The target is a transglutaminase domain-containing protein from Leptospira.

Target sequence: MNETFFLPWPYKLTAKELIDYEETVSHVYRLARTWFTDLLDNNKFGIRLAALSPEEFFAFVRSQEYVKDPDRIEFLNRPRISIALAGTGHPFDCDDRTILSLSYFMLQNYMNKIFGKPRLYDYRVLVVGRFADPHHIYIEYKKTDSIKWIPFDPTYPHNEYGVAPFVPGFIRYFYD

Starting minibinder sequence: MLALFKYLDMILDFLENNDDDDDDDNEEIAEKLIKLYEKYKNGEFTDDDEEELADLIMKAFKKAGKKYEKWRKKKQ

Backbone model:
């Protein structure tokens, strides 16, 4: 019965306990690929979030209040919705922050592409858990010519740029 | 340095290399961007200047996106 809903405004999605984490990751990638230009064309910041460095963007997202989805109804928000409603009590959990993070790096690659410049970044989604059961999602990124993946998890205030949130007992990688 | 200026060289290069498009305001945009950068370097940069800078950068990105899509469609 936990159905994923993608409405233009607002929309919601479920990822309860990550039992269906492959479906959740698919929706996360699809929302980021579809709506990453929300980071250019949003009423609150216009292009200014896109102009931030990765570390600055990390700090911005981390600074926004974490709001868990309501019971029985889970939200996956496009970037414009997350940006507009941050701090208002609207859901903004790890899935939404993962969509925002992917969108930021996809946008950087897109901007270079339309100006005839090489692709800048690779990224991947991680599904992790402290023990055997998955309960968390975030990304890693790297420059295309690097072998070093950089953890990028702006979910909680104590998370640090470039540092994984915890040592996982469960981990799976997903590529676009 | 103000984060928006990271796009300056890329945009100026684009505007120069595409000066013969149907849109004839590329030179105007480039001149305004250069003047805004000079104001920034001289410590004369206001909140209104920052808003104008953001608008000009967005306009340049829209031009580049449109040109890229036209080019991509022709290759198909």
């Amino acid at each position: 019965m936990n159905e994923t809903f993608f409405l233009p405004w607002p929309y919601k999605l479920t990822a309860k306990e990550l039992i269906d984490y492959e479906e959740t990751v698919s929706h996360v990638y699809r929302l980021a690929r579809t709506w990453f230009t929300d980071l250019l064309d949003n009423n609150k910041f216009g292009i200014r979030l896109a102009a931030l460095s990765p570390e600055e963007f990390f700090a911005f997202v981390r600074s926004q209040e974490y709001v868990k989805d309501p019971d029985r109804i889970e939200f996956l928000n496009r970037p414009r919705i997350s940006i507009a409603l941050a701090g208002t009590g609207h859901p903004f959990d790890c899935d939404d922050r993962t969509i925002l993070s992917l969108s930021y790096f996809m946008l950087q690659n897109y901007m270079n592409k339309i100006f005839g410049k090489p692709r800048l970044y690779d990224y991947r989604v991680l599904v992790v858990g402290r023990f055997a059961d998955p309960h968390h999602i975030y990304i890693e990124y790297k420059k295309t010519d690097s072998i070093k993946w950089i953890p990028f998890d702006p979910t909680y205030p104590h998370n640090e740029y470039g540092v994984a949130p915890f040592v996982p007992g469960f981990i799976r990688y997903f590529y676009d | 340095m103000l984060a928006l200026f990271k796009y300056l060289d890329m945009i100026l290069d684009f505007l120069e290399n595409n000066d013969d498009d149907d849109d004839d305001d590329n030179e105007e945009i480039a001149e305004k961007l250069i003047k805004l950068y000079e104001k920034y370097k001289n410590g004369e940069f206001t909140d209104d200047d920052e808003e104008e800078l953001a608008d000009l950068i967005m306009k340049a990105f829209k031009k580049a996106g449109k040109k890229y899509e036209k080019w991509r469609k022709k290759k198909q």

All structures and binding effects here are computed, and would have to be confirmed by experiment.

The first variant is Y7L+Y68M. In the starting design, the initial reference, Tyr7 on helix 1 hydrogen-bonds to the backbone of target Ala50 and lies against Ala51 and Met111, while Tyr68 on helix 3 rests on target Lys113 and Ile114. Predicted affinity falls sharply, and no reliable bound arrangement emerges. Leucine cannot form a side-chain hydrogen bond, which may matter, though either lost ring could be responsible.

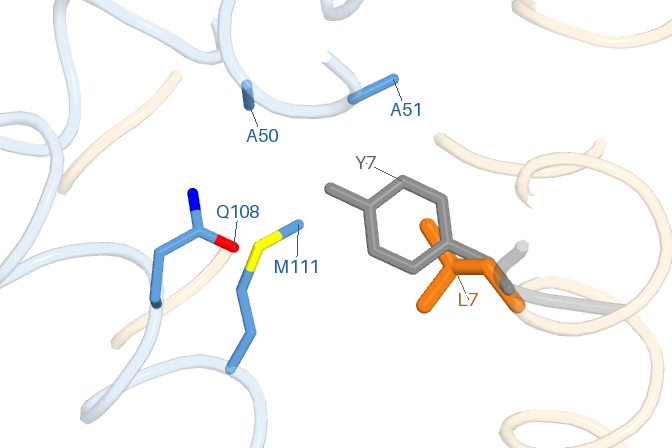
Y7L overlaid on the reference pose, with the old side chain gray, the new one orange, and target Ala50, Ala51, Gln108 and Met111 blue. Here and below, any dashes link polar atoms that lie close in one sampled model; the discussion ignores those that don't recur across predictions.

In K6R+G65P, the outgoing Lys6 on helix 1 touches target Ala51 and hydrogen-bonds to the backbone of Ala51 and Leu52; Gly65 on helix 3 only grazes target Tyr110 and Ile114. The variant comes out far behind in the prediction. Arg6 keeps the Ala51 bond and adds a salt bridge to target Glu56, and Pro65 meets Ile114, but binder Met10, Ile11 and Tyr68 lose contact with target Lys117, Phe115 and Ile114, respectively. Proline lacks the amide hydrogen needed within a helix and may distort helix 3.

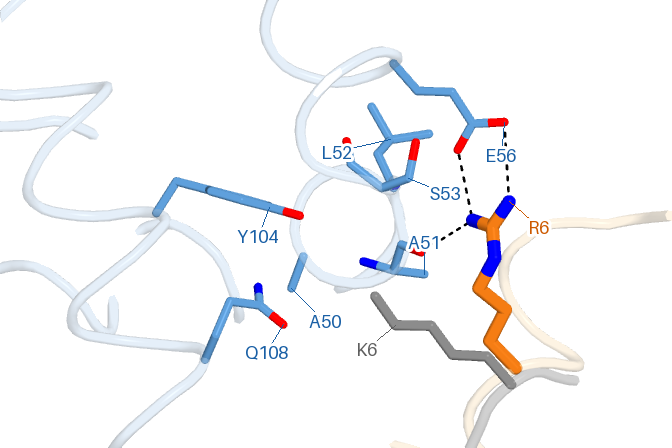
K6R among nearby target residues, including Ala51, Leu52 and Glu56.

A3G+L4R alters the start of helix 1, where Ala3 sits against target Ala51 and Leu4 against target Arg48. By the model, this variant is much less likely to bind, and its position on the target is uncertain. Glycine may loosen the helix, and the new arginine could be repelled by Arg48.

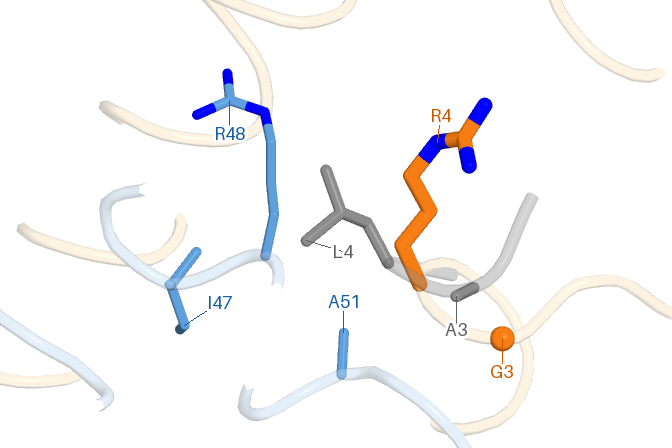
A3G+L4R superimposed on the reference pose, beside target Ile47, Arg48 and Ala51.

Further along helix 1, I11K+D13E replaces Ile11, which contacts target Phe115, and Asp13, at the fringe of target Lys117. Predicted affinity is far lower, with no dependable complex to inspect. Since D13E keeps its charge, the likelier cause is the charged lysine arriving where a nonpolar side chain covered Phe115.

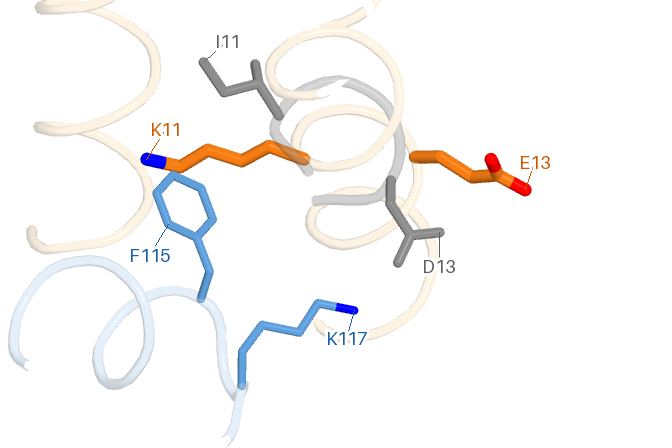
I11K+D13E placed on the reference pose, with target Phe115 and Lys117.

Y7V+A54F removes the binder tyrosine that engages target Ala50, Ala51 and Met111, and enlarges Ala54 on helix 3, which scarcely reaches target Ile47 and Arg48. The prediction puts the variant well behind the reference and cannot place it with confidence. Valine is short and favors helices poorly, while phenylalanine may not fit the space around position 54; either could account for the loss.

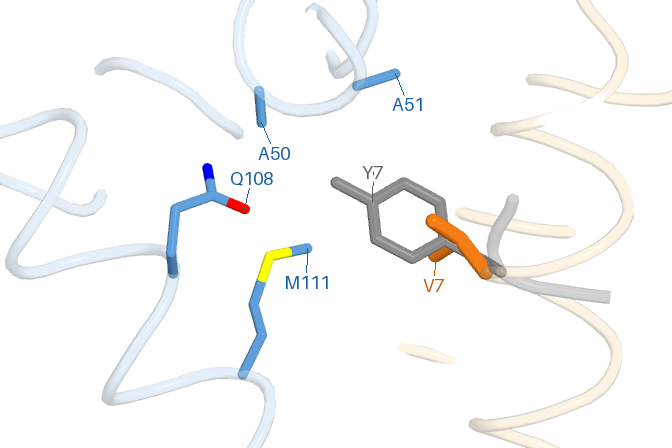
Y7V laid over the reference pose, near target Ala50, Ala51, Gln108 and Met111.

Both binder residues replaced in I11W+A64S touch target Phe115, Ile11 from helix 1 and Ala64 from helix 3, and Ala64 also meets target Ile114. Predicted affinity falls steeply. No clear binding mode remains, so the cause is a guess: tryptophan may crowd this hydrophobic patch, or the serine hydroxyl may be buried without a partner.

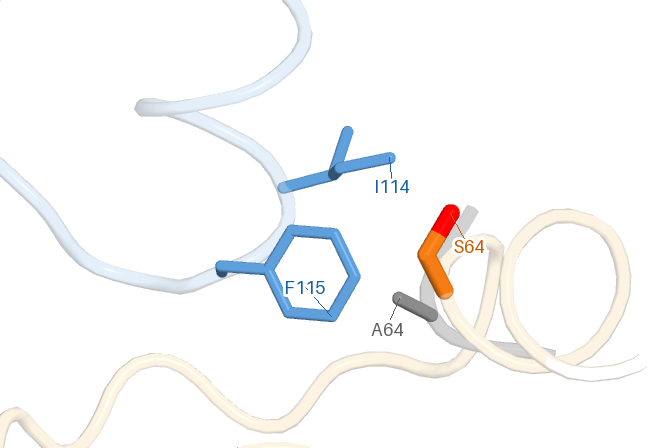
A64S overlaid on the reference pose, next to target Ile114 and Phe115.

K6R+G65A replaces the binder lysine that bonds to the backbone of target Ala51 and Leu52, along with the glycine near target Tyr110 and Ile114. Predicted affinity rises, and this variant becomes the reference. Arg6 bonds to the Ala51 backbone and pairs with target Glu56, while Ala65 stays at the margin of the interface. Arg6 makes the same contacts in K6R+G65P, so the gap between these two variants traces to position 65, where alanine probably supports a helix that proline disturbs. How much of the gain over the start comes from arginine is unresolved.

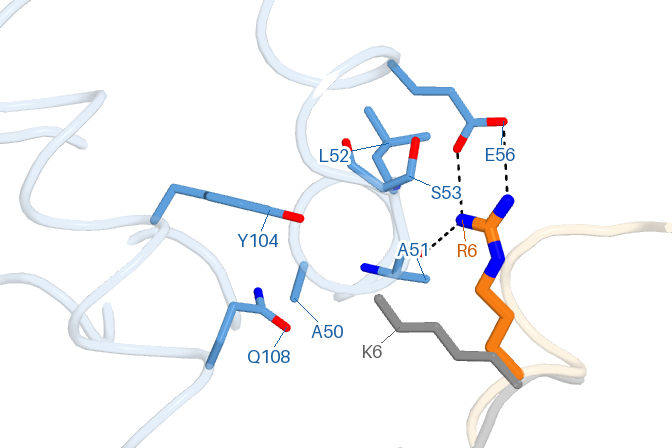
K6R with the target stretch from Ala50 to Ser53, plus Glu56, Tyr104 and Gln108.

On helix 3, M58W+Y68S exchanges Met58, which lies on target Leu40 and Ile47, and Tyr68, which lies on target Lys113 and Ile114. The variant comes out behind the new reference in the prediction. Trp58 keeps the methionine's partners, but Ser68 retains only Ile114. Elsewhere, binder Tyr7 and Met10 gain packing against target Ala50 and Asn112, and binder Glu50 loses its packing against target Arg48. Uncovering Lys113 or accommodating the bulky indole may outweigh the gains.

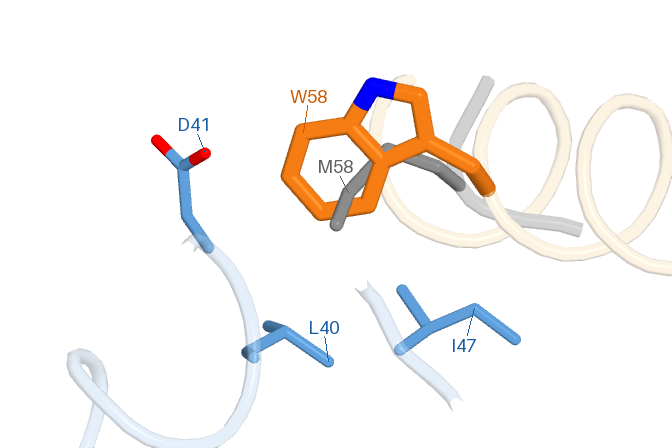
M58W alongside target Leu40, Asp41 and Ile47.

F14S+E50A shortens Phe14 on helix 1, a neighbor of target Phe115, and Glu50 on helix 3, which leans on target Arg48 and forms a salt bridge with it. Predicted affinity is much lower. Ser14 still reaches Phe115, but Ala50 hardly meets Arg48. Giving up both an aromatic surface and a charge pair is a plausible cause, although their shares cannot be separated.

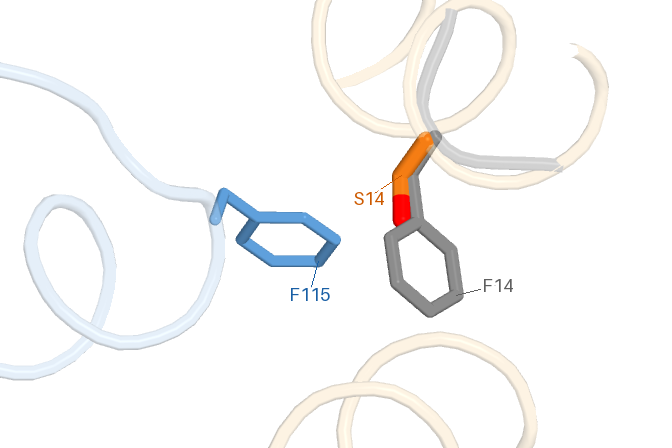
F14S next to target Phe115.

E50W+A65L puts larger side chains on helix 3, in place of the glutamate paired with target Arg48 and the alanine that skims target Tyr110 and Ile114. By the model, binding is less likely. Trp50 rests on Arg48 and Leu65 on Ile114. Helix 1 changes partners: Arg6 and Tyr7 trade their bonds to the target Ala51 backbone for bonds to target Asn112 and Gln108, respectively, and Leu4 leaves Arg48. The added packing apparently does not repay the lost salt bridge and backbone bonds.

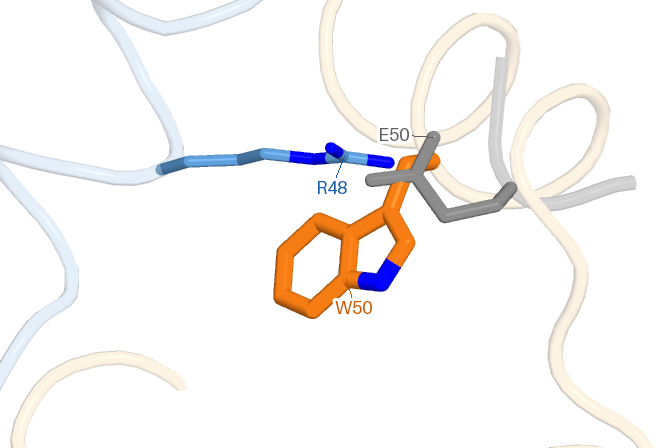
E50W beside target Arg48.

In A3L+R6Y, the binder gives up Ala3, which touches target Ala51, and Arg6, which links the Ala51 backbone with target Glu56. A large fall in predicted affinity follows. Leu3 spreads over target Ala51, Leu52 and Glu56, but Tyr6 finds no lasting partner. Binder Tyr7 also loses a hydrogen bond to the Ala51 backbone, and binder Asp13 a salt bridge to target Lys117, both present in the reference. These polar losses probably outweigh the leucine's wider reach.

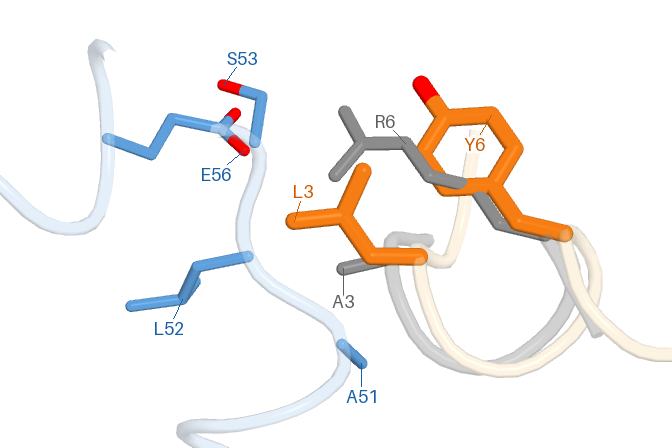
A3L+R6Y with target Ala51, Leu52, Ser53 and Glu56.

L4E+F14Y makes helix 1 more polar at Leu4, which lies along target Arg48, and at Phe14, which meets target Phe115. This variant lands far behind in the prediction. Tyr14 stays on Phe115, and Glu4 forms a salt bridge with Arg48, but binder Glu51 loses its own bridge to that arginine. The new acid may simply compete for a charge that is already paired, at the cost of the leucine's nonpolar contact.

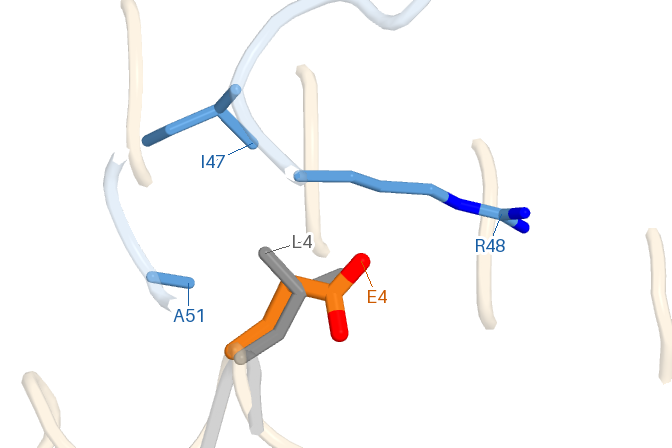
L4E near target Ile47, Arg48 and Ala51.

M10F+M58L replaces a methionine on each contacting helix: Met10 spans target Phe115 and Lys117, and Met58 spans target Leu40 and Ile47. Predicted affinity falls a long way. Phe10 keeps only Lys117 and Leu58 only Ile47, and the links from binder Tyr7 to the target Ala51 backbone and from binder Asp13 to Lys117 disappear. Flexible, unbranched methionine may follow these surfaces more closely than a ring or a branched chain.

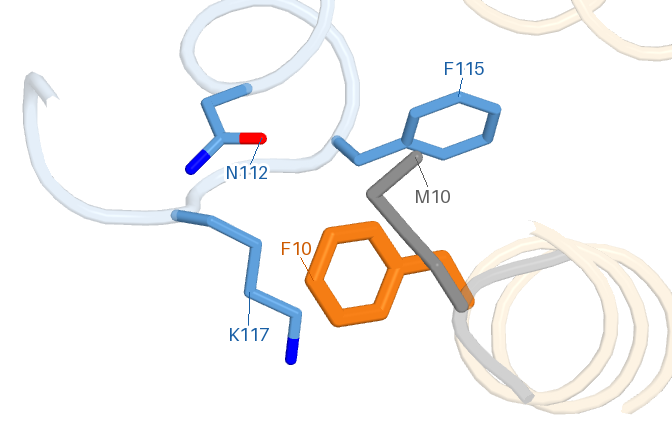
M10F among target Asn112, Phe115 and Lys117.

With L4A+M10L, helix 1 changes where Leu4 contacts target Arg48 and where Met10 contacts target Phe115 and Lys117. The model rates binding as far less likely and offers no trustworthy placement. Both new residues suit a helix, so their shorter reach is a more plausible explanation than a damaged fold.

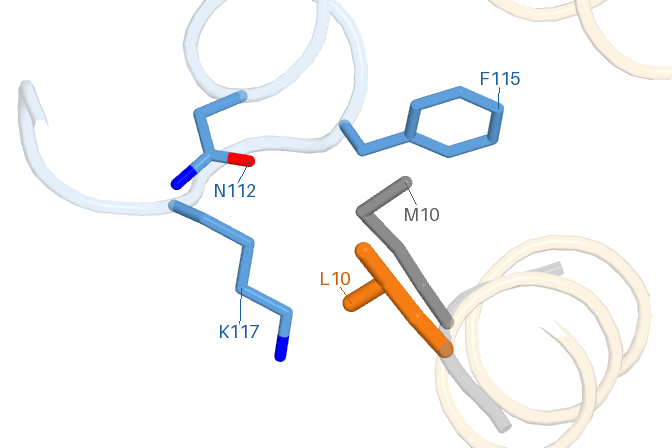
M10L superimposed on the reference pose, with target Asn112, Phe115 and Lys117.

F61V+A64I redistributes bulk on helix 3. Phe61 nestles among target Leu40, Ile47, Met111 and Phe115, and Ala64 sits against target Ile114 and Phe115. Predicted affinity is markedly lower. The binder shifts, bringing Val61 onto Ile114 and Ile64 onto Met111. Binder Phe14 leaves Phe115, and the Tyr7 bond to target Ala51 and the Asp13 bridge to target Lys117 are lost. Valine may underfill the hydrophobic patch while isoleucine pushes the helix aside.

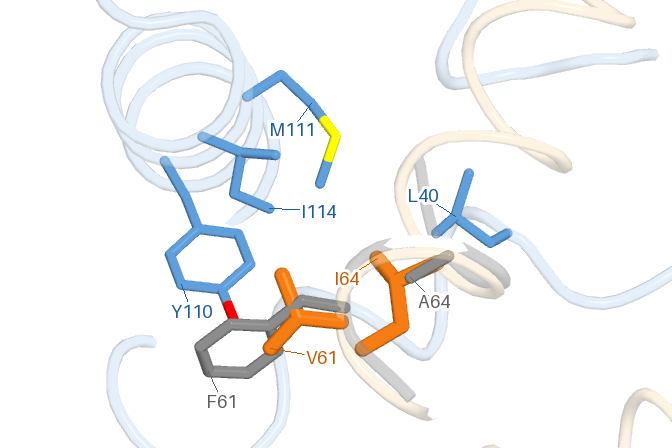
F61V+A64I with the old binder laid onto the new pose, showing target Leu40, Tyr110, Met111 and Ile114.

R6M+I11Y acts on helix 1, where Arg6 holds target Glu56 and the Ala51 backbone, and Ile11 touches target Phe115. In the prediction the variant trails far behind, without a well-defined complex. A methionine side chain cannot reproduce arginine's polar interactions, and tyrosine may be too large or too polar for position 11. Every replacement tried at Ile11 has come with a second change, so its own importance remains an inference.

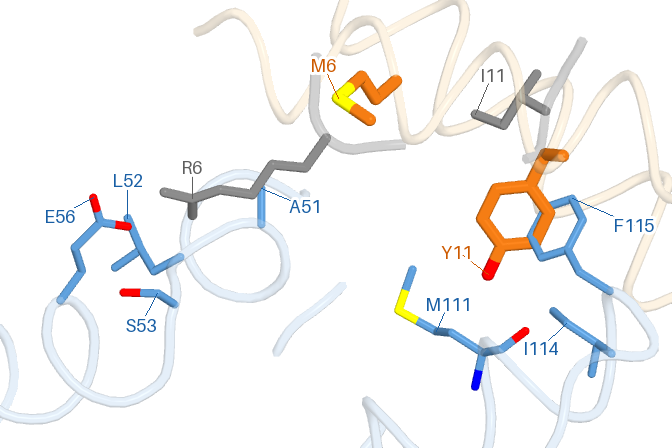
R6M+I11Y overlaid on the reference pose, with target residues including Ala51, Glu56, Met111 and Phe115.

E50I+F61L changes the helix 3 glutamate that pairs with target Arg48 and the phenylalanine surrounded by target Leu40, Ile47, Met111 and Phe115. Predicted affinity falls heavily. Ile50 only brushes Arg48, binder Leu4 loses that arginine as well, and Leu61 keeps all the ring's partners except Leu40. The missing salt bridge is a likely contributor, in line with the other Glu50 variants, and the lost Leu40 contact may add to it.

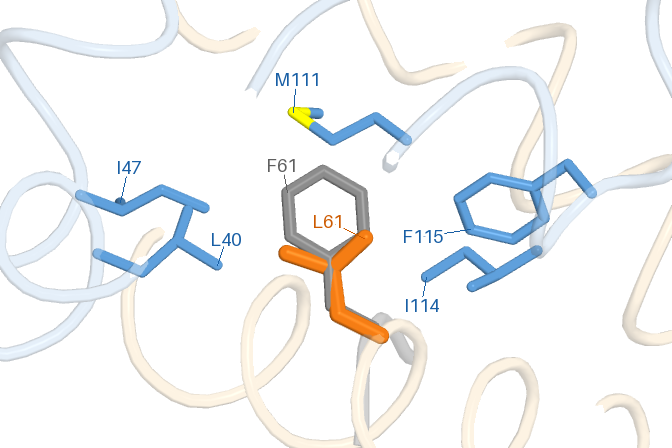
F61L amid target Leu40, Ile47, Met111, Ile114 and Phe115.

A3P+F61M replaces binder Ala3, which rests on target Ala51, and binder Phe61, with its contacts to target Leu40, Ile47, Met111 and Phe115. Predicted affinity is higher, and both replacements pass into the reference. Pro3 covers target Leu52 as well as Ala51, while Met61 touches just Leu40 and Met111. Proline is generally tolerated in the first turn of a helix, where its missing amide hydrogen costs little. Methionine, unlike valine or leucine at position 61, still reaches Leu40. Either feature may help, but neither is tested alone, and the narrower contacts at 61 do not by themselves explain a gain.

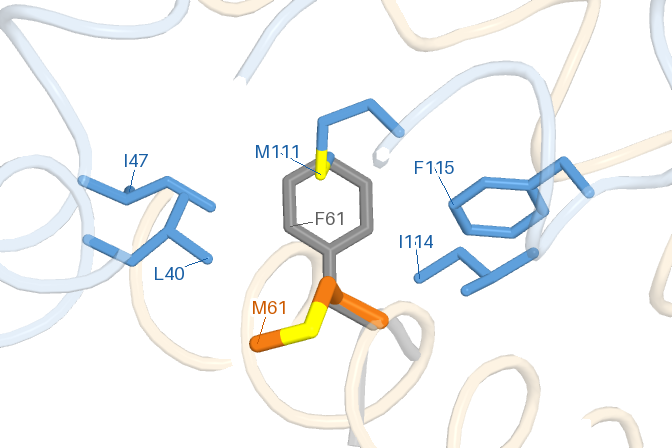
F61M amid target Leu40, Ile47, Met111, Ile114 and Phe115.

The best design overall carries A3P+K6R+F61M+G65A. Its predicted affinity is far higher than that of the starting design, and its interface is modelled with confidence.

Final sequence: MLPLFRYLDMILDFLENNDDDDDDDNEEIAEKLIKLYEKYKNGEFTDDDEEELADLIMKAMKKAAKKYEKWRKKKQ

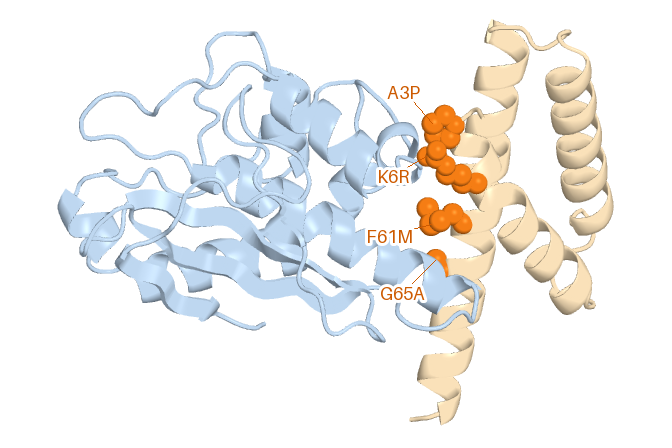
The whole final complex, with the target pale blue, the binder pale orange and the side chains that differ from the start as orange spheres.

The predictions favor a binder that covers the target's nonpolar surface with helices 1 and 3. Binder Met10, Ile11, Phe14 and Ala64 gather around target Phe115, and binder Tyr68 covers target Lys113 and Ile114. Binder Ile57 meets target Ile47, while Met58 and Met61 reach target Leu40, with Met61 also touching target Met111. The preferred pattern has long, flexible hydrophobic side chains at 10, 58 and 61, aliphatic ones at 11 and 57, aromatic rings at 14 and 68, and small helix-forming residues at 64 and 65.

Around that surface, the model favors specific polar partners. Arginine at binder position 6 joins target Glu56 to the Ala51 backbone, tyrosine at 7 bonds to the backbone of target Ala50 and Ala51, and proline at 3 fits against Ala51 and Leu52 nearby. Target Arg48 is best served by binder glutamates at 50 and 51, with a leucine at 4 lying alongside it.

The predictions argue against removing the charge at binder position 6 or 50, shrinking Tyr7, Phe14 or Tyr68, adding charge at 4 or 11, placing large rings at 11, using branched side chains at 10, 58 or 61, and putting proline at 65 within helix 3. Because the replacements all come in pairs, most of these preferences are inferred from combinations. Throughout, a new contact tends not to raise predicted affinity when established ones elsewhere on the binder are displaced.